The starting design was a 112-residue nanobody (VHH) set against a C40 family peptidase from Eubacteriales, or possibly one domain of that protein. Every structure and binding effect described here was computed, and none was measured.

Target sequence: MPYQWGASGPDKFDCSGFTQYVFKHSVGVSIPRVSREQANFGSAISMGNYAPGDLVYFDTDGDGTTNHVGIYVGNSKFIHCSGTQTNPNKVKVDNLTSSYWSKVLLGARRFV

Starting nanobody: EVQLVESGGGLVQAGGSLRLSCVASGITDDMFFQAWYRQPPGNERDWVATIFLGRTNYADSVKGRFTVSRDNAKNTLYLQMNSLEPEDTATYYCWDLPNNIWGQGTLVTVSS

Computed backbone of the complex, before any changes:
């Protein structure tokens, strides 16, 4: 087996490491490492006005601050990494209009 | 359940061209991020090119000579390689980030 991509950096992608990797390798843009700083980077996007490639950010802890990020990919879907101790590189596609994600969504940012 | 198969490698003289293909099979609905990597003999795997939501980006060493593209109808990722140099000799792999799946690789040998 060739050396796995995720092992050349941190042992796992967390949510903000995943977005950082994607933006760097897709459009050559370096965004902040920490999710809450990503949520303040680039241009603010008004609610519902998302375009593919926008960063979406969330408050999944209920403390009013960003702790999770993903990338909007169209059709109300976003891609994100939910890394855990048991599945540290779990990439998922979820829907922004689902009951859970719509409740925790804080906003979106556009970097290009 | 998703599989990637590269083809199109071979022996070519310096200055020549090759077109690599990467055919995806299985459930391909979420192939938003695909990339080409290459592994020169005795070296680690290096990023070559990325396609993300229709946007392309390239490593500096191949910019202007290589073109990545995708035919969605055929579920096929292409790498057109022009003006090949001996330093381009490597096994070329395609990668689908959302599924974290690599192809088996196709060998490209560029002779002087």
């Amino acid at each position: 087996m060739p050396y796995q991509w995720g092992a050349s950096g941190p042992d796992k992608f967390d949510c903000s490491g995943f977005t950082q990797y994607v933006f760097k390798h897709s459009v050559g843009v370096s965004i902040p490492r920490v999710s809450r700083e990503q949520a303040n980077f680039g241009s603010a996007i008004s609610m519902g006005n998302y375009a593919p490639g926008d960063l979406v950010y969330f408050d999944t802890d209920g403390d009013g601050t960003t702790n999770h990020v993903g990338i909007y990919v169209g059709n109300s879907k976003f891609i994100h990494c939910s890394g855990t101790q048991t599945n540290p590189n779990k990439v998922k596609v979820d829907n922004l209009t689902s009951s859970y994600w719509s409740k925790v969504l804080l906003g979106a940012r556009r970097f290009v | 359940e998703v599989q990637l198969v590269e083809s199109g490698g071979g022996l070519v003289q310096a200055g020549g061209s090759l077109r690599l293909s990467c055919v995806a099979s299985g459930i391909t609905d979420d192939m938003f991020f695909q990339a080409w990597y290459r592994q020169p003999p005795g070296n680690e795997r290096d990023w070559v090119a990325t396609i993300f939501l229709g946007r392309t980006n390239y490593a500096d060493s191949v910019k202007g000579r290589f073109t990545v593209s995708r035919d969605n109808a055929k579920n096929t990722l292409y790498l057109q390689m022009n003006s090949l140099e001996p330093e381009d000799t490597a096994t070329y792999y395609c990668w689908d980030l959302p599924n974290n799946i690599w192809g088996q690789g196709t060998l490209v040998t560029v002779s002087s």

Residues are numbered sequentially along each chain, not by an antibody scheme. The nanobody gripped a helical stretch of the target running from Tyr21 to Val27. It did so with Phe33 of CDR1, with Thr50, Phe52, Arg55 and Asn57 of CDR2, and with the framework residues Trp47 and Tyr37, the latter hydrogen bonding to target Tyr21. Beside that helix, target strands carrying Ile71, Val73, Lys77, Ile79 and Val93 offered a mostly hydrophobic surface that all three CDRs reached.

Each mutant was compared with the parent sequence, meaning the best design up to that point. Swaps always refer to the nanobody.

The first mutant carried D30Y in CDR1, where Asp30 had formed a salt bridge with target Lys77 and rested against target Val93. On the matter of D30Y, predicted binding suffered. Tyr30 still touched Val93, but the salt bridge was gone. A neutral ring cannot pair with a lysine as a carboxylate does, which probably explains the loss. The swap was dropped.

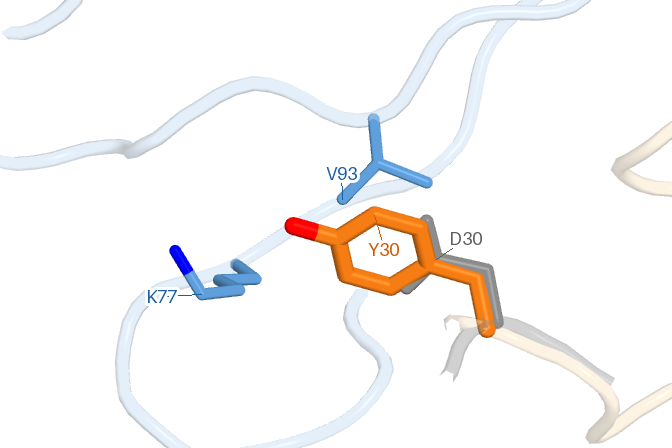
D30Y beside target Lys77 and Val93, with the old side chain in gray, the new one in orange and target residues in blue. Only one of the repeated predictions is pictured each time, with dashes for its possible hydrogen bonds; only those that persist from model to model count as bonds in the text.

F33E changed a CDR1 ring that had lain against Tyr21 and Val22 of the target helix. In this model, the swap appeared to leave the nanobody worse at binding. The mutant could not be placed reliably, so its contacts were unknown. Putting a charge against a nonpolar surface means stripping away its water with little in return, a likely cost here.

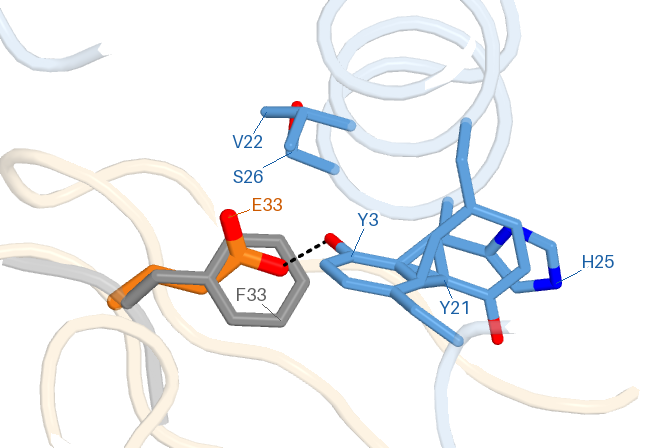
F33E with target Tyr3, Tyr21, Val22, His25 and Ser26.

N57D altered CDR2 where Asn57 had touched target His25 and Ser26. The bottom line was poorer predicted binding, with no dependable pose. Aspartate is nearly the same shape as asparagine, but it is charged and its side chain cannot donate a hydrogen bond. Either difference might matter near the end of a helix, where backbone carbonyls tend to be exposed.

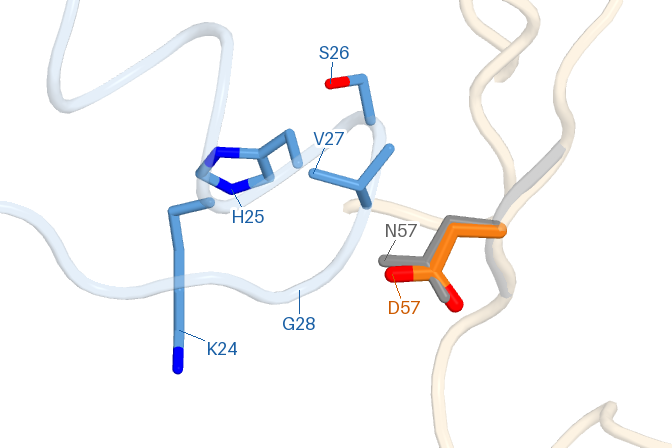
N57D laid onto the earlier design's pose, near target Lys24 through Gly28.

L53F replaced a CDR2 leucine that had nestled against target Pro52 and Val73. Following this swap, the target was expected to be bound less well than by the parent sequence. The mutant's placement was uncertain. Both side chains are hydrophobic, so shape was the likelier issue, with a broad, rigid ring perhaps fitting less well than leucine.

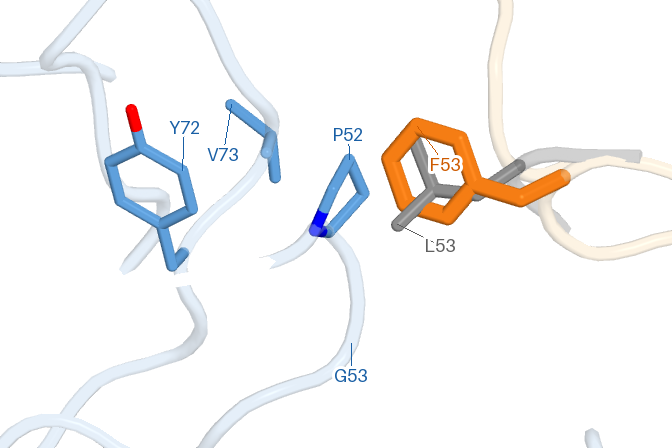
L53F with target Pro52, Gly53, Tyr72 and Val73.

The next mutant combined F32G and W95Y. Phe32 in CDR1 had covered target Val73 and Val93, while Trp95 in CDR3 had met target Trp5 and Tyr21. With this pair, computed binding suffered, and no trustworthy pose emerged. Glycine removes a side chain and loosens the backbone, and tyrosine offers less surface than tryptophan. Either change could have been responsible.

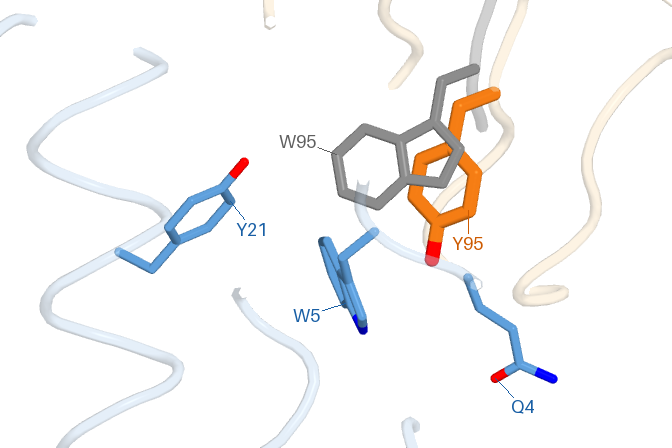
W95Y with target Gln4, Trp5 and Tyr21.

F52H changed the CDR2 residue that had spanned the target's helix and strand surfaces, touching Val22, Ser26 and Ile71. In the model, this left the nanobody far worse at binding, and its position on the target was unresolved. Histidine keeps a flat ring but is smaller and much more polar, which probably suited the valine and isoleucine poorly.

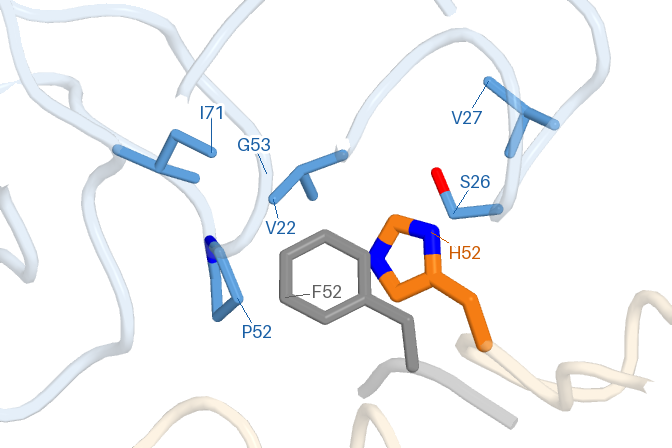
F52H among target Val22, Ser26, Val27, Pro52, Gly53 and Ile71.

R55H shortened a CDR2 side chain that had leaned on target Val27. The predicted result was poorer binding, again without a reliable pose. Arginine had made no salt bridge here, so its value may have lain in its reach and in the nonpolar stem it could lay against the valine.

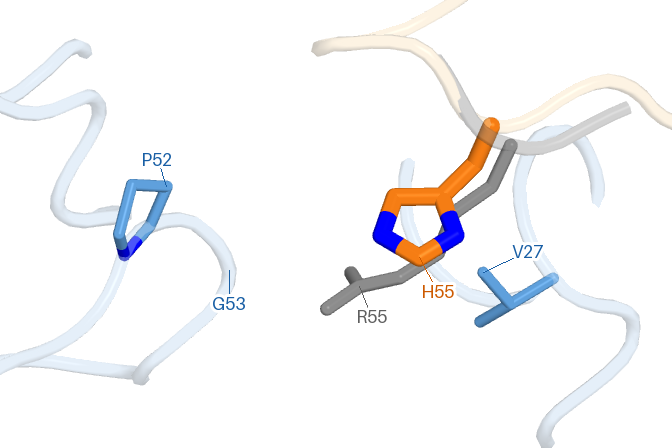
R55H near target Val27, Pro52 and Gly53.

F52D returned to the ring that sat on target Val22, Ser26 and Ile71. After this swap, the target was predicted to be bound far less well than by the parent sequence. No convincing arrangement of the complex was found. Aspartate both removed the ring and brought a charge, and together with the histidine mutant it suggested that this spot tolerates polar groups badly.

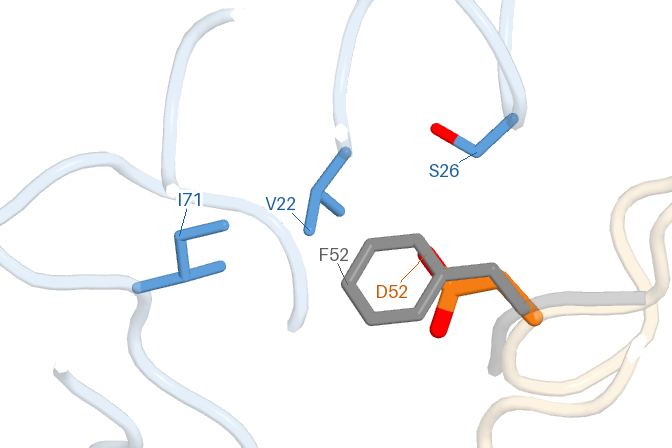
F52D laid onto the earlier design's pose, with target Val22, Ser26 and Ile71.

F52A and N57S were then made together, trimming both that same phenylalanine and the asparagine next to target His25 and Ser26. Modelled binding suffered, and the pose was uncertain. The setback was milder than with histidine or aspartate at position 52, hinting that a gap there costs less than a polar group. The accompanying serine clouded that comparison, however, and the starting design remained the parent sequence.

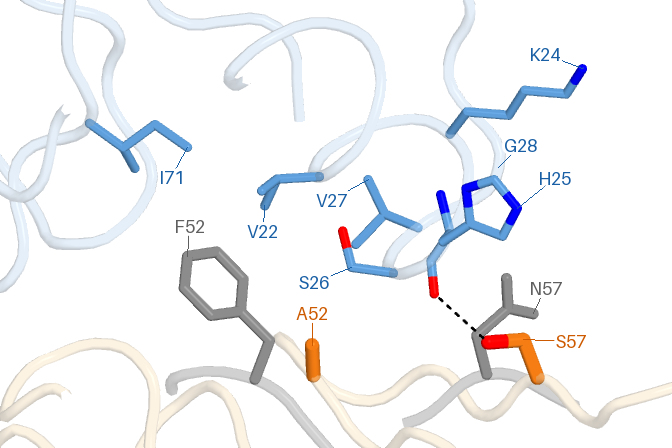
F52A and N57S with target Val22, Lys24 through Gly28, and Ile71.

Another mutant paired F32Y with L97E. Phe32 had lain over target Val73 and Val93, and Leu97 in CDR3 had touched target Phe18. In this model, the two swaps appeared to make the nanobody better at binding, and the mutant became the parent sequence.

Tyr32 kept both valine contacts, as might be expected when a ring is retained and only a hydroxyl added. Glu97 lay against target Val91 instead of Phe18, while the nanobody's Trp95 lost touch with target Tyr21. These shifts suggested that CDR3 had settled differently, but they did not explain the gain or show which swap supplied it.

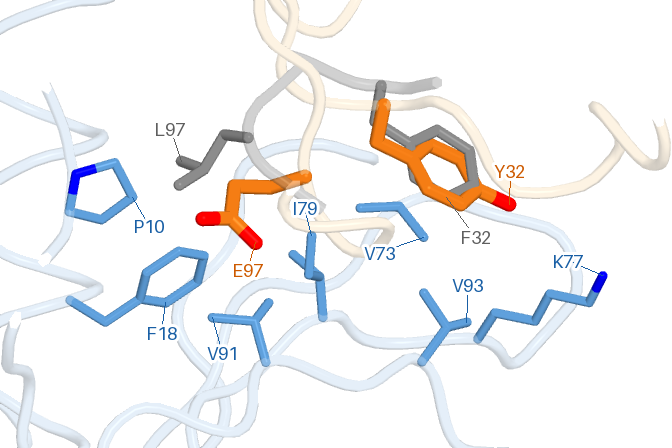
F32Y and L97E with target Phe18, Val73, Lys77, Ile79, Val91 and Val93.

D30E lengthened by one carbon the acidic side chain that paired with target Lys77 and touched target Val93. The bottom line was improved predicted binding, and the swap was carried forward alongside F32Y and L97E. Glu30 made the same contacts as Asp30. Its extra length and flexibility may have let the charges meet with less strain, though the contacts alone did not establish that.

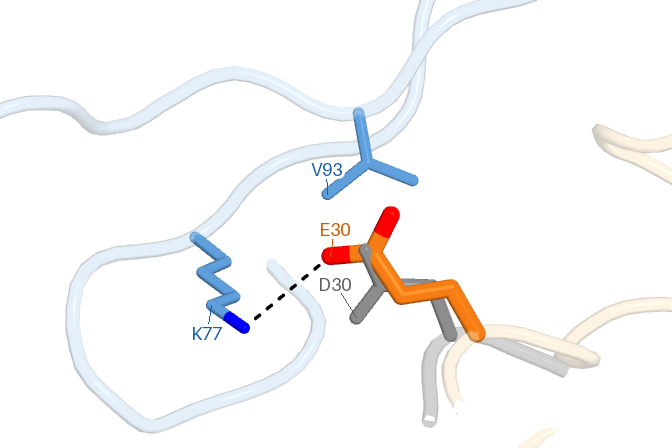
D30E with target Lys77 and Val93.

E97L restored the original leucine in place of the glutamate resting on target Val91. Following this reversal, the target was expected to be bound less well than by the parent sequence, so Glu97 stayed. Leu97 touched both Phe18 and Val91 of the target, and Trp95 regained target Tyr21. Over in CDR1, however, Glu30 lost both its salt bridge to target Lys77 and its contact with target Val93.

The leucine may have drawn the nanobody into a position that served CDR3 at the expense of CDR1. This mutant showed that glutamate was preferred at position 97 in this background, although it left the contribution of Tyr32 unsettled.

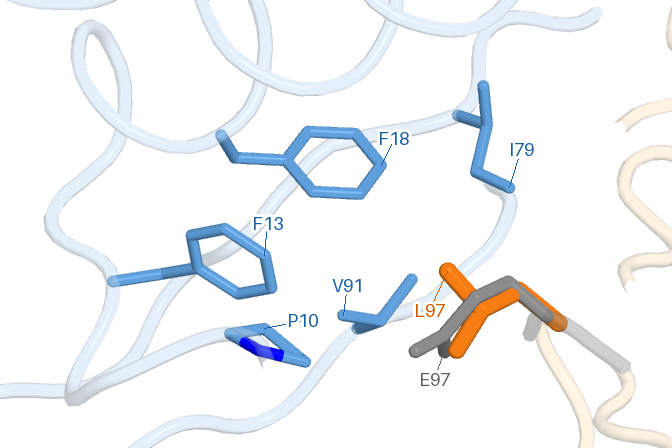
E97L with target Pro10, Phe13, Phe18, Ile79 and Val91.

E30D and F33K came next as a pair. Glu30 had engaged target Lys77 and Val93, and Phe33 by now touched target His25 as well as Tyr21 and Val22. Here predicted binding suffered greatly, and the mutant could not be positioned with any certainty. Aspartate had already proved the less favored acid at position 30, and lysine put a charge where glutamate had earlier fared poorly. Both probably contributed, in unknown shares.

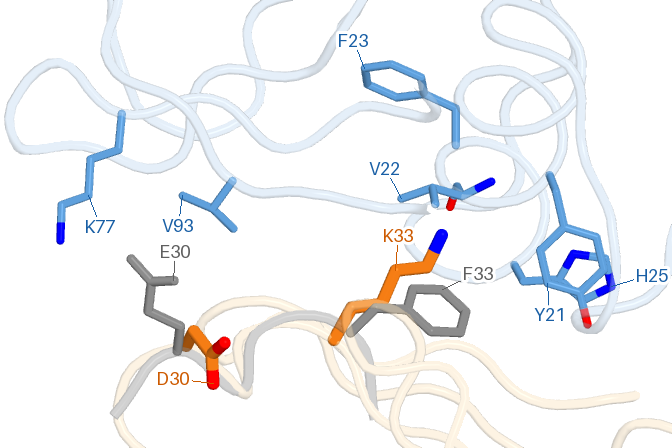
E30D and F33K laid onto the earlier design's pose, with target Tyr21, Val22, His25, Lys77 and Val93.

E30P also replaced the glutamate that met target Lys77 and Val93. In the model, it left the nanobody worse at binding. Pro30 made no consistent contact with the target. Like tyrosine, proline had no charge to offer the lysine, and its ring may also have constrained the loop.

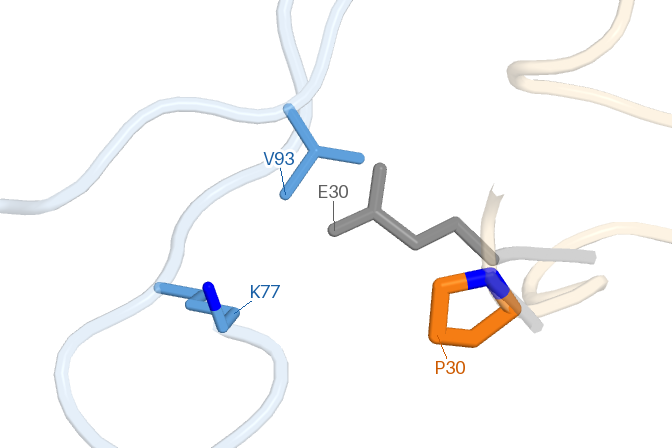
E30P with target Lys77 and Val93.

T50L and L53I changed CDR2 in two places. Thr50 had touched target His25 and Ser26 and hydrogen bonded to the His25 backbone, while Leu53 had sat against target Pro52 and Val73. The computed outcome was far poorer binding, with no credible pose. Leucine at position 50 adds bulk and removes a hydroxyl, and isoleucine at position 53 moves the branch closer to the backbone. Either might have disturbed a close fit, and the pair could not distinguish them.

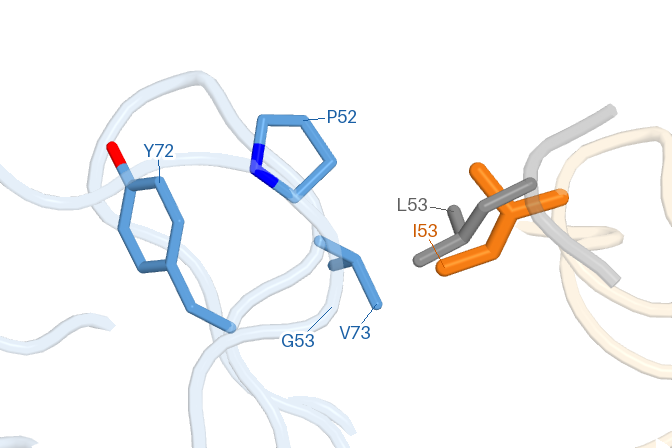
L53I with target Pro52, Gly53, Tyr72 and Val73.

F33Y added a hydroxyl to the ring lying against target Tyr21, Val22 and His25. Following this swap, the target was predicted to be bound better than by the parent sequence, and Tyr33 was kept. Of those three contacts it retained only Val22, and the nanobody's Thr50 lost its hydrogen bond to the backbone of target His25. The contacts therefore did not account for the improvement. A neutral aromatic ring did seem to suit this position better than the charged side chains tried there.

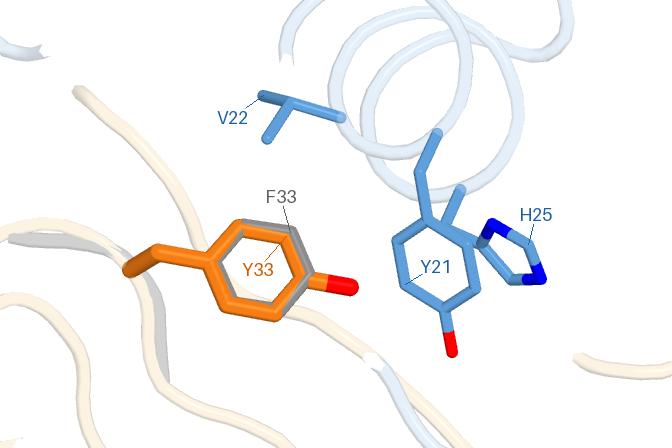
F33Y with target Tyr21, Val22 and His25.

That mutant was the best design overall. It carried D30E, F32Y, F33Y and L97E, and its predicted binding was far better than that of the starting design.

Final nanobody: EVQLVESGGGLVQAGGSLRLSCVASGITDEMYYQAWYRQPPGNERDWVATIFLGRTNYADSVKGRFTVSRDNAKNTLYLQMNSLEPEDTATYYCWDEPNNIWGQGTLVTVSS

Its interface was modelled with confidence, and several unchanged residues had acquired contacts. Asn57 hydrogen bonded to the backbone of target Lys24 and His25, Phe52 reached target Val73, and Arg55 reached target Val112. Pro98 lay across target Ile79, Val91, Lys92 and Val93, and framework Trp102 touched target Ala7.

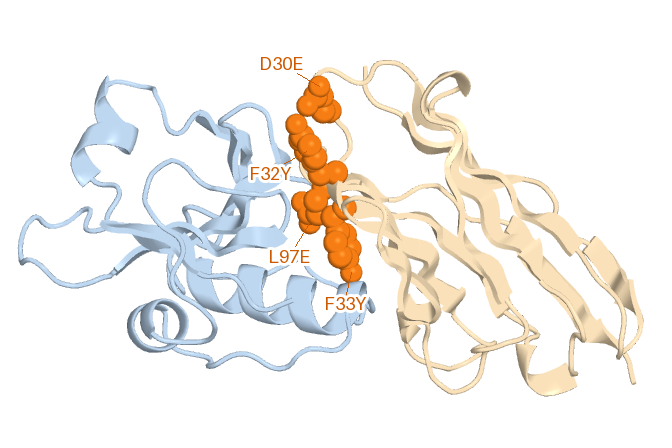
The whole final complex, with the target in pale blue, the nanobody in pale orange and the side chains that differ from the start as orange spheres.

For this target, the predictions favored a binder that covered the helix and neighboring strands with neutral rings. That meant phenylalanine above all at position 52, against target Val22 and Ile71, and tyrosine at position 33 on target Val22. A ring at position 32 over target Val73 and Val93 accompanied every improvement. Position 30 needed an acid, preferably glutamate, for target Lys77, and glutamate was preferred to leucine at position 97 beside target Val91.

The predictions also favored keeping Leu53, Arg55 and Asn57 in CDR2, along with Thr50, although that residue was only changed as part of a pair. Tyr37, Trp47 and Pro98 supported the interface but went untested. The changes to avoid were polar side chains at position 52, charges at position 33, a ring at position 53, an acid at position 57, and anything that cost the salt bridge to target Lys77, even when it added hydrophobic contacts elsewhere.